User: What surface does this minibinder cover on its target, a CesT family type III secretion system chaperone from Pseudomonas entomophila?

Target sequence: MKSVFYSEVLRLHEHVGLSYEGSARDLDFAISVDGKFSVRLTECPTDYLVMSSVLSEVRADLALSLMRLNLVDEVASQYVFAVTSAGERLVIWRRMSEEDLKHHSLRDVFDEFADKCDAVLVGLNAPCC

Starting binder: SEDEVRFFKFLGIDISDPNYAVEAEIDKDGNPVHTLIDKRTDEVLVYLQMEIGGEAVFSLIEN

Here is the predicted structure of the unmutated complex.
């Protein structure tokens, strides 16, 4: 059965000049952004999409500071900072429900997420004053 | 798990210490939510585990 997510995924690919050739269900794909990072979208069994990116290495103190921004009541509506299991690599992810897509296109969410990832990478590489 | 040990070691926490307990619950959206409890102080860390590209990924969540 095709989902609302599948239709939005097709539109996202058209927006970025690509063709989606994957399955209509169990969505799992990645889009490279300017060769700087990849944005992955995965359909989860609880009827939402997870949009994620594994970014650059990060020190533990900075990773902890970023993760303190994660709020329990806002996980469904905010960017979540995380780290890989081996440590040292920063991850950002966000989830999207069907209800969210009634108010925001996946294209717009993708663009906003990519901008966030880019801003975070710039911040991680910024020289100290 | 071995992944959890690595995550907490990255944060400077030795979860093999018997004063720590780990609990898992399912939130209202069906997602597993983990709690690390320090038995001596009753301090609590809430964390999420998920898989991205075959790799475990961990988040601390503030309450």
């Amino acid at each position: 059965m095709k989902s609302v997510f599948y239709s939005e995924v097709l539109r996202l690919h058209e927006h970025v000049g690509l063709s989606y050739e994957g399955s209509a269900r169990d969505l799992d794909f990645a889009i490279s952004v300017d060769g700087k990072f990849s944005v992955r979208l995965t359909e989860c069994p609880t009827d939402y999409l997870v949009m994620s990116s594994v970014l650059s290495e990060v020190r533990a103190d900075l990773a902890l500071s970023l993760m303190r921004l994660n709020l329990v009541d806002e996980v469904a509506s905010q960017y979540v900072f995380a780290v890989t299991s081996a440590g040292e690599r920063l991850v950002i992810w966000r989830r999207m429900s069907e209800e969210d897509l009634k108010h925001h296109s996946l294209r717009d969410v993708f663009d906003e997420f990519a901008d966030k990832c880019d801003a975070v990478l710039v911040g991680l590489n910024a020289p100290c004053c | 798990s071995e992944d959890e040990v690595r995550f907490f070691k990255f944060l400077g926490i030795d979860i093999s210490d018997p004063n720590y307990a780990v609990e898992a619950e399912i939130d209202k959206d069906g997602n597993p939510v983990h709690t690390l409890i320090d038995k001596r102080t009753d301090e609590v860390l809430v964390y999420l585990q998920m898989e991205i590209g075959g790799e475990a990924v961990f988040s601390l969540i503030e309450n």

Advisor: It covers the edge and face of a beta sheet and a neighbouring helical patch. The binder's fourth strand pairs with the target backbone at V83 and S85, its third strand lies against target V50 and W93, and its helix reaches target A60 and A63. All structures and binding effects discussed here are computed predictions, not experimental findings.

User: The first trial is R6K/N63S. Binder R6, in the helix, grazes target S85, and the terminal N63 grazes target V72. Is this a help, a hindrance, or neither?

Advisor: Neither, by prediction, so the starting design remains the reference, meaning the best so far. K6 brushes target S85 and A86, and S63 brushes target V72. Both substitutions keep similar chemistry at marginal contacts, which probably explains the tolerance.

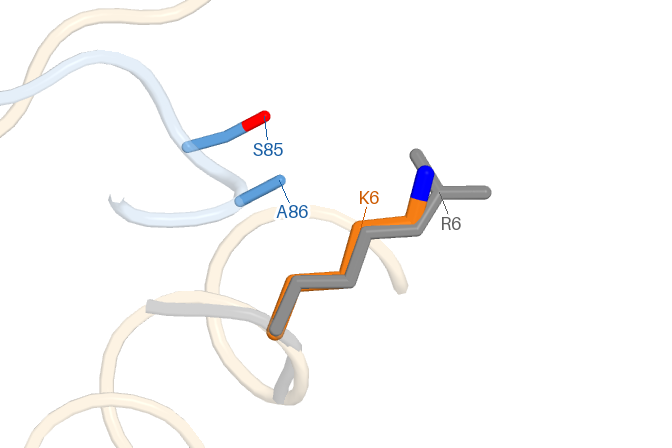
R6K is shown near target S85 and A86, with the old side chain gray, the new one orange and target residues blue. Only one of the repeated predictions is pictured each time, with dashes for its possible hydrogen bonds; the text counts only contacts that most of the models share.

User: Binder E62, on the fourth strand, rests against target R68 and makes backbone hydrogen bonds with target N70 and V72. Choose one label for E62K: beneficial, detrimental, or neutral.

Advisor: Neutral, in the model. The lysine trades those contacts for packing against target L71. This position seems to accept either charge, and the reference stays.

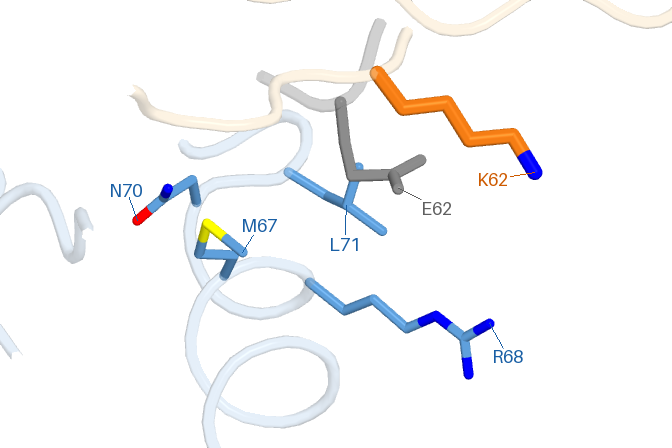
E62K is shown with target M67, R68, N70 and L71.

User: Binder I52, on the third strand, lies against target S52. Is I52L likely to hurt the interaction?

Advisor: No, predicted binding stays about the same, and the substitution is not kept. Leucine still meets target S52, plausibly because it has similar nonpolar bulk. Binder N31 gains a hydrogen bond to target R95, without evident benefit.

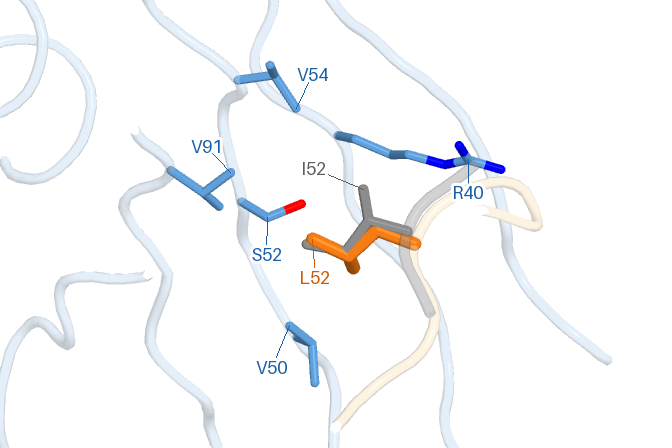
I52L is shown among target R40, V50, S52, V54 and V91.

User: Binder L45, on the same strand, has no lasting contact with the target. True or false: with L45Q, the binder no longer binds as well as the reference.

Advisor: False; it is predicted to bind better, and L45Q becomes the reference. Glutamine lightly touches target L64 and R68, and a polar amide may suit this rim better than leucine. The benefit could also be indirect: binder D29 now meets target T46 and binder V57 meets target A82, although the helix loses some contacts.

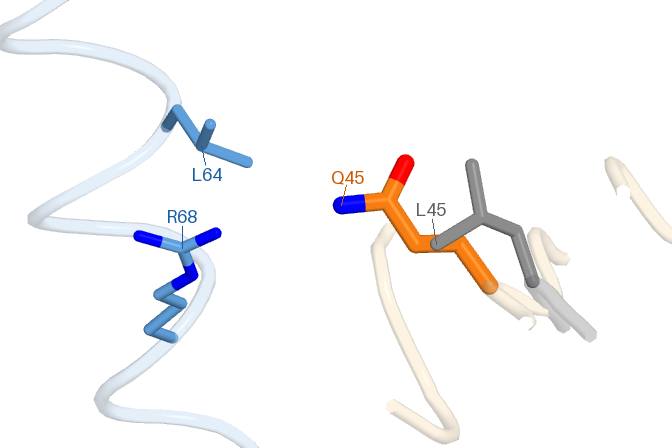
L45Q is shown beside target L64 and R68.

User: Binder L60, on the fourth strand, nestles against target M67, R68 and L71, with a backbone hydrogen bond to target N70. Does the L60V variant bind more tightly than the reference?

Advisor: No; predicted binding is weaker. Valine keeps target M67 and L71 but loses R68 and the N70 bond. Its shorter side chain probably fills this patch less well.

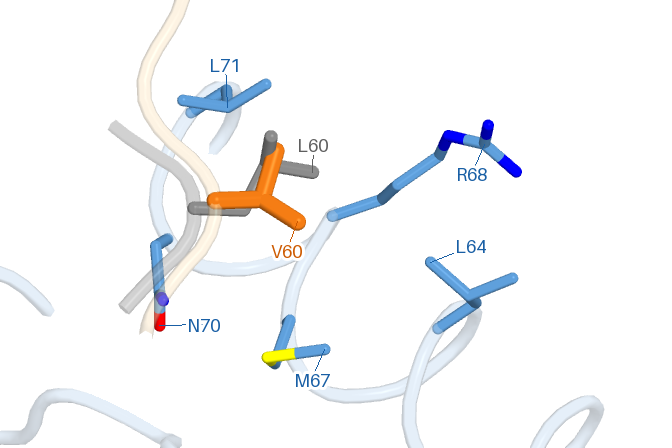
L60V is shown with target L64, M67, R68, N70 and L71.

User: In the reference, binder I52 contacts target S52, while E62 now only skims target L71. Does I52L/E62K leave affinity intact?

Advisor: No, predicted affinity drops. L52 keeps its contact and K62 makes backbone bonds with target N70 and V72, but the binder shifts, and its D29 loses a salt bridge to target R95. That rearrangement may be the cost. Substitutions that are separately neutral in the starting design need not stay neutral together in another.

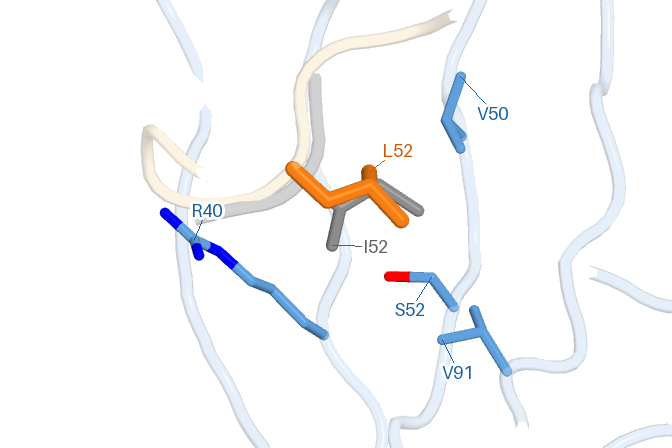
I52L is shown with target R40, V50, S52 and V91.

User: L60E puts an acid in place of the binder leucine lying against target M67, R68 and L71. What is your verdict: a help, a hindrance, or neither?

Advisor: A large hindrance, according to the prediction. Glutamate retains only target L71, and the backbone bond to target N70 disappears. A carboxylate is costly to remove from water, and this largely nonpolar patch probably offers little in return, despite the nearby arginine.

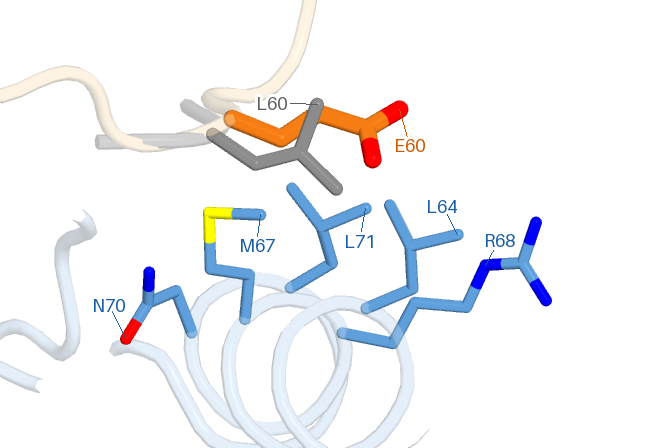
L60E is shown among target L64, M67, R68, N70 and L71.

User: Binder F10, in the helix, touches target M67, V83 and S85. Binder F58, on the fourth strand, pairs with the backbone of target V83 and leans on S85. Is F10I/F58M beneficial, detrimental, or neutral?

Advisor: Detrimental, in the model. I10 touches target V83, S85 and E88, while M58 keeps the backbone bond but leaves target S85. Losing either aromatic ring could loosen the packing, and this trial cannot separate them.

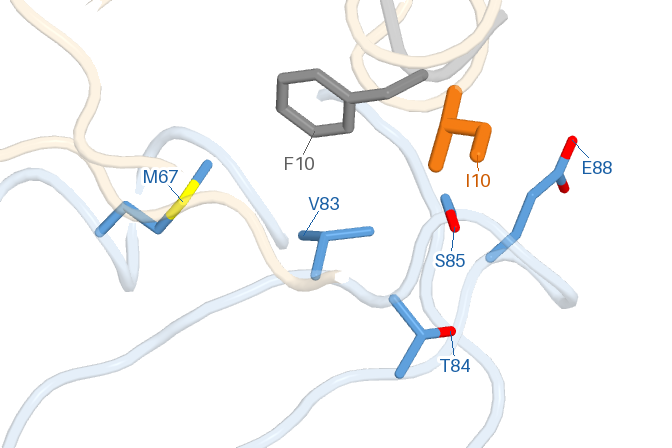
F10I is shown with target M67, V83, T84, S85 and E88.

User: Binder E55, on the fourth strand, rests on target T84, and E62 skims target L71. Is E55D/E62R likely to hurt?

Advisor: Yes, it is predicted to hurt. The shorter D55 has no stable contact, while R62 meets target R68 and bonds through its backbone to target N70 and V72. Binder D29 again loses its salt bridge, which may contribute, but neither substitution can be blamed alone.

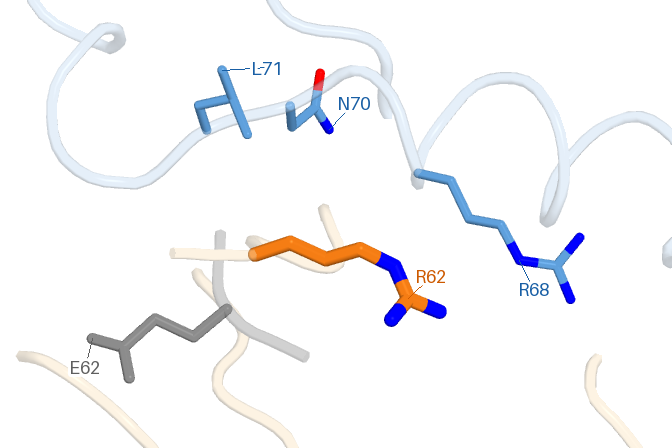
E62R is shown beside target R68, N70 and L71.

User: Take F10I alone, replacing the ring that touches target M67, V83 and S85. True or false: the binder no longer binds as well as the reference.

Advisor: False; it is expected to bind about as well, and the reference stays. Isoleucine contacts target S85 and E88, apparently an adequate replacement. This points to F58M, alone or in combination, as the source of the earlier pair's loss.

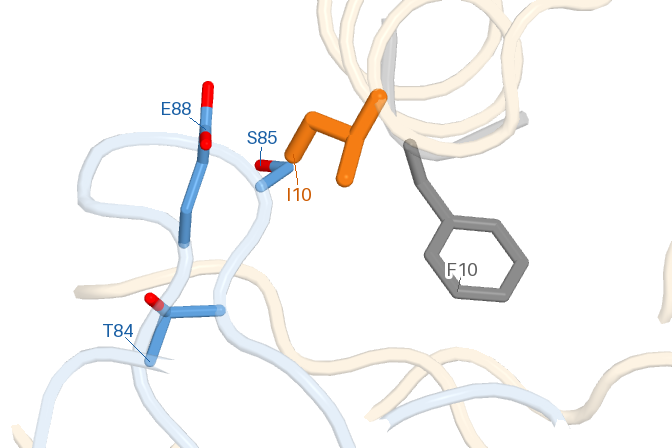
F10I is shown near target T84, S85 and E88, with the old binder overlaid on the new pose.

User: Binder E55 contacts target T84, and L60 contacts target M67, R68 and L71. Does the E55R/L60F variant bind more tightly?

Advisor: No; modelled binding is weaker. R55 comes close to the likewise positive target R89. F60 keeps target M67 and the N70 bond, but exchanges R68 and L71 for L64. Charge repulsion, an awkwardly fitting ring, or both could be responsible.

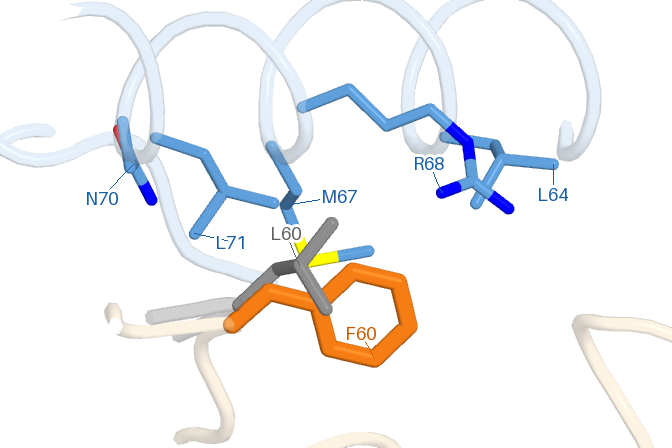
L60F is shown with target L64, M67, R68, N70 and L71.

User: L60V/I61M changes that same leucine and its neighbour, binder I61, which only grazes target L71. Does this leave affinity intact?

Advisor: Yes, predicted affinity is essentially intact, and the reference is unchanged. V60 touches target M67 and keeps the N70 bond, while M61 lies against target N70 and V72. Since L60V alone fares worse, methionine appears to compensate, perhaps by holding this end of the strand in place.

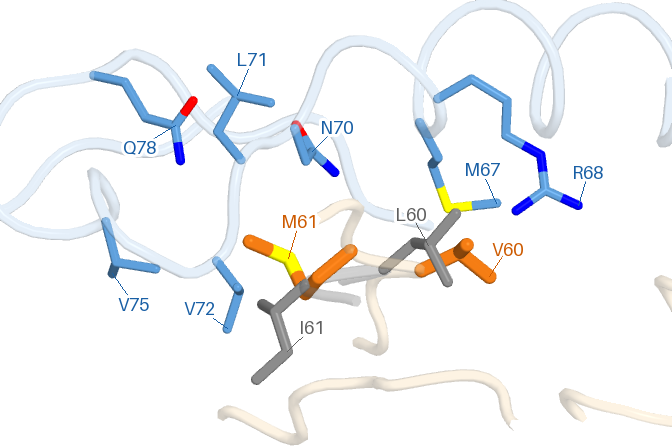
L60V/I61M is shown with target residues including M67, N70, L71 and V72.

User: Binder A56, on the fourth strand, pairs with the backbone of target S85. Is A56I a help, a hindrance, or neither?

Advisor: Neither, really, in the prediction. Isoleucine keeps the bond and adds packing against target S85, while binder E55 and L60 each give up a contact. The backbone probably matters more here than the side chain.

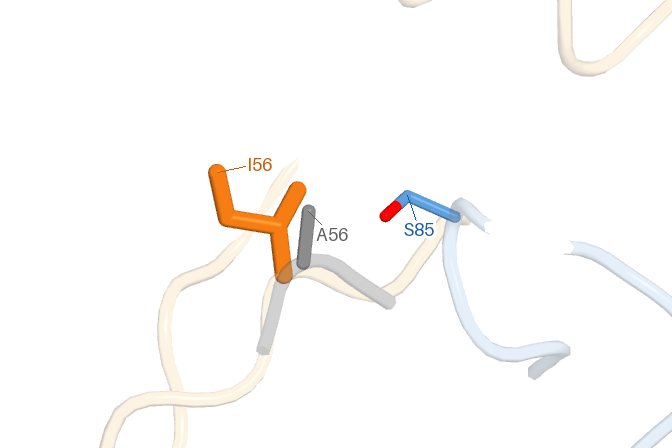
A56I is shown next to target S85.

User: A56K places a charge at that same partner of target S85. Which label fits: beneficial, detrimental, or neutral?

Advisor: Neutral, as computed, so alanine stays. The backbone bond survives again, consistent with a tolerant position. Elsewhere, binder F10 gains target R59, A60 and A63, possibly offsetting contacts lost by binder L48 and M50.

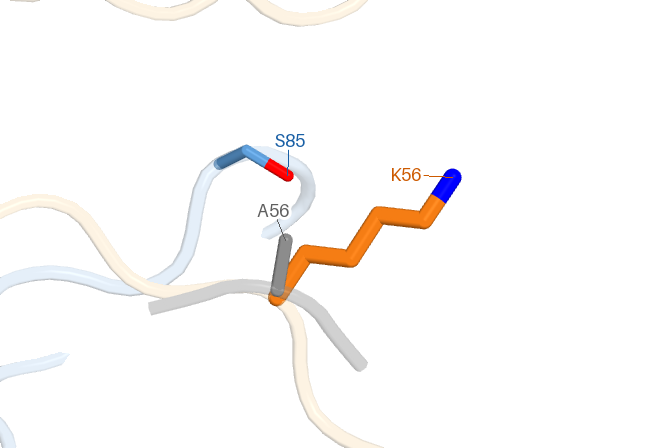
A56K is shown next to target S85.

User: Binder E4, in the helix, makes no persistent target contact, and E62 skims target L71. Is E4A/E62K likely to hurt the interaction?

Advisor: No, it is predicted to help, and both substitutions join L45Q in the reference. A4 still lacks a steady contact and K62 still only skims target L71, so their own contacts do not explain the gain. Elsewhere, binder R6, F7 and F10 pick up target S85, M67 and R59, respectively. Alanine may favor the helix, or reduced negative charge may help, but neither substitution is isolated in this background.

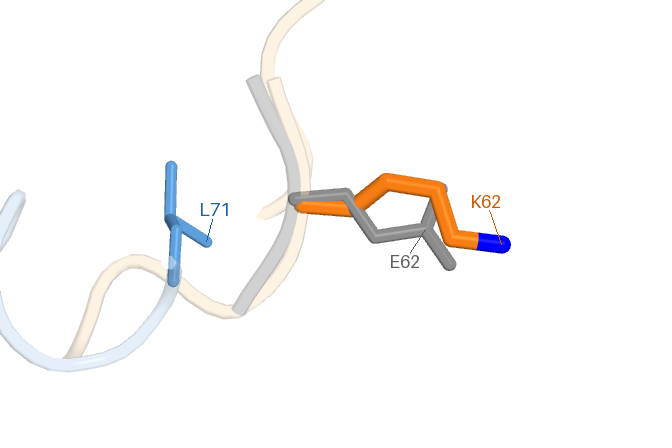
E62K is shown beside target L71.

User: Binder M50, on the third strand, sits against target V50 and W93. Does the M50F variant bind more tightly than the new reference?

Advisor: No; predicted binding is weaker. Phenylalanine touches the same residues, so the contacts offer little explanation. Flexible methionine may fit the sheet's face better than a rigid ring.

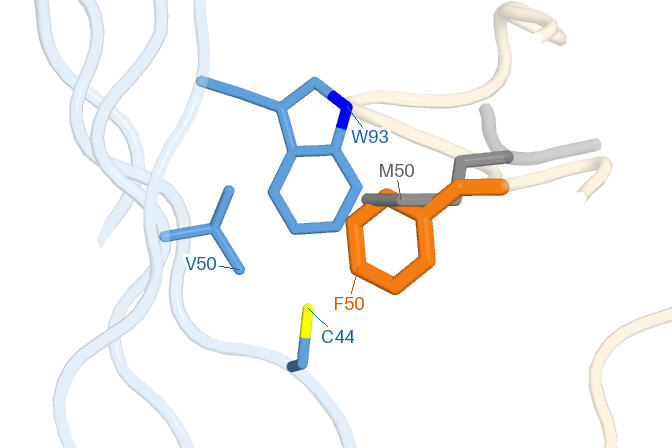
M50F is shown with target C44, V50 and W93.

User: Binder F10 now touches target R59, A60, A63, V83 and E88, and L60 still touches target M67, R68 and L71. Does F10Y/L60N leave affinity intact?

Advisor: No, computed affinity drops. Y10 hydrogen bonds to the backbone of target V58 and A60, and retains packing with A60, A63 and V83. N60 keeps its backbone bond but loses target R68. A polar amide on that greasy patch is a plausible cause, though tyrosine may contribute.

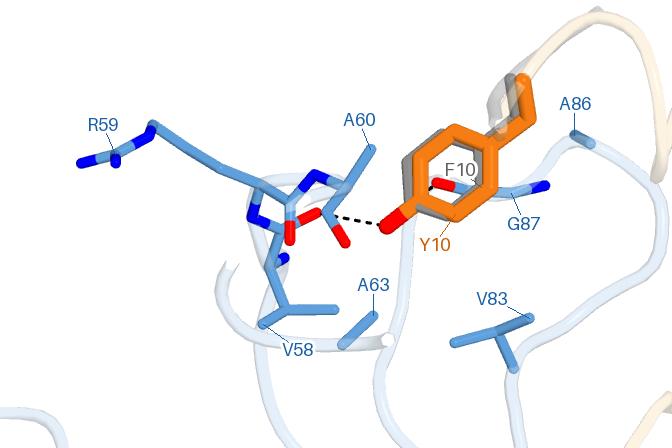
F10Y is shown with target residues including V58, A60, A63 and V83.

User: Binder L48, on the third strand, lies against target W93, while F58 pairs with target V83 and leans on S85. Is L48F/F58W a help, a hindrance, or neither?

Advisor: A hindrance, by prediction. F48 still meets target W93, and W58 keeps its backbone bond but loses target S85. The larger side chains may fit less comfortably, although their separate effects are unknown.

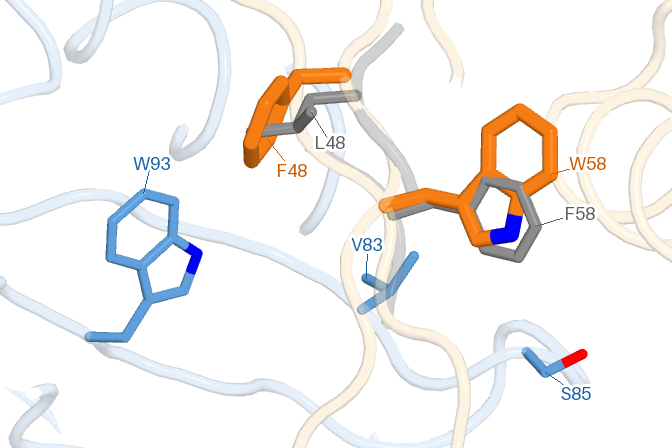
L48F/F58W is shown with target V83, S85 and W93.

User: Which design is best overall, and what does this target want from a binder?

Advisor: The best carries E4A/L45Q/E62K. It is predicted to bind far better than the starting design, with a confidently modelled interface.

Final binder: SEDAVRFFKFLGIDISDPNYAVEAEIDKDGNPVHTLIDKRTDEVQVYLQMEIGGEAVFSLIKN

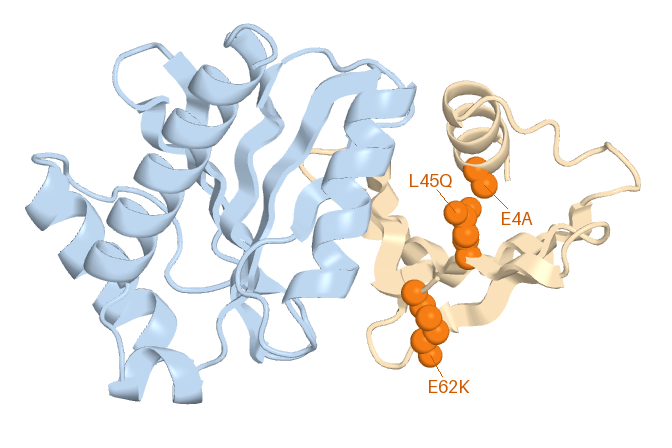
The final complex is shown with the target pale blue, the binder pale orange and side chains that differ from the start as orange spheres.

The predictions favor a strand that extends the target's sheet, with binder positions 56 and 58 bonding to the backbone of target S85 and V83. Position 56 accepts alanine, isoleucine or lysine, while 58 appears to prefer phenylalanine. Around that strand, they favor fitted nonpolar side chains: binder L48, M50 and I52 over target W93, V50 and S52, phenylalanine or isoleucine at binder position 10, and binder L60 against target M67, R68 and L71. Binder D29 adds a salt bridge to target R95.

They disfavor glutamate at binder position 60 most of all, along with valine there unless I61M accompanies it, and phenylalanine at 50. Larger rings at 48 and 58, or replacements for E55, are suspect only from paired substitutions. The predicted gains come from positions with little or no direct contact, with the central hydrophobic residues left in place.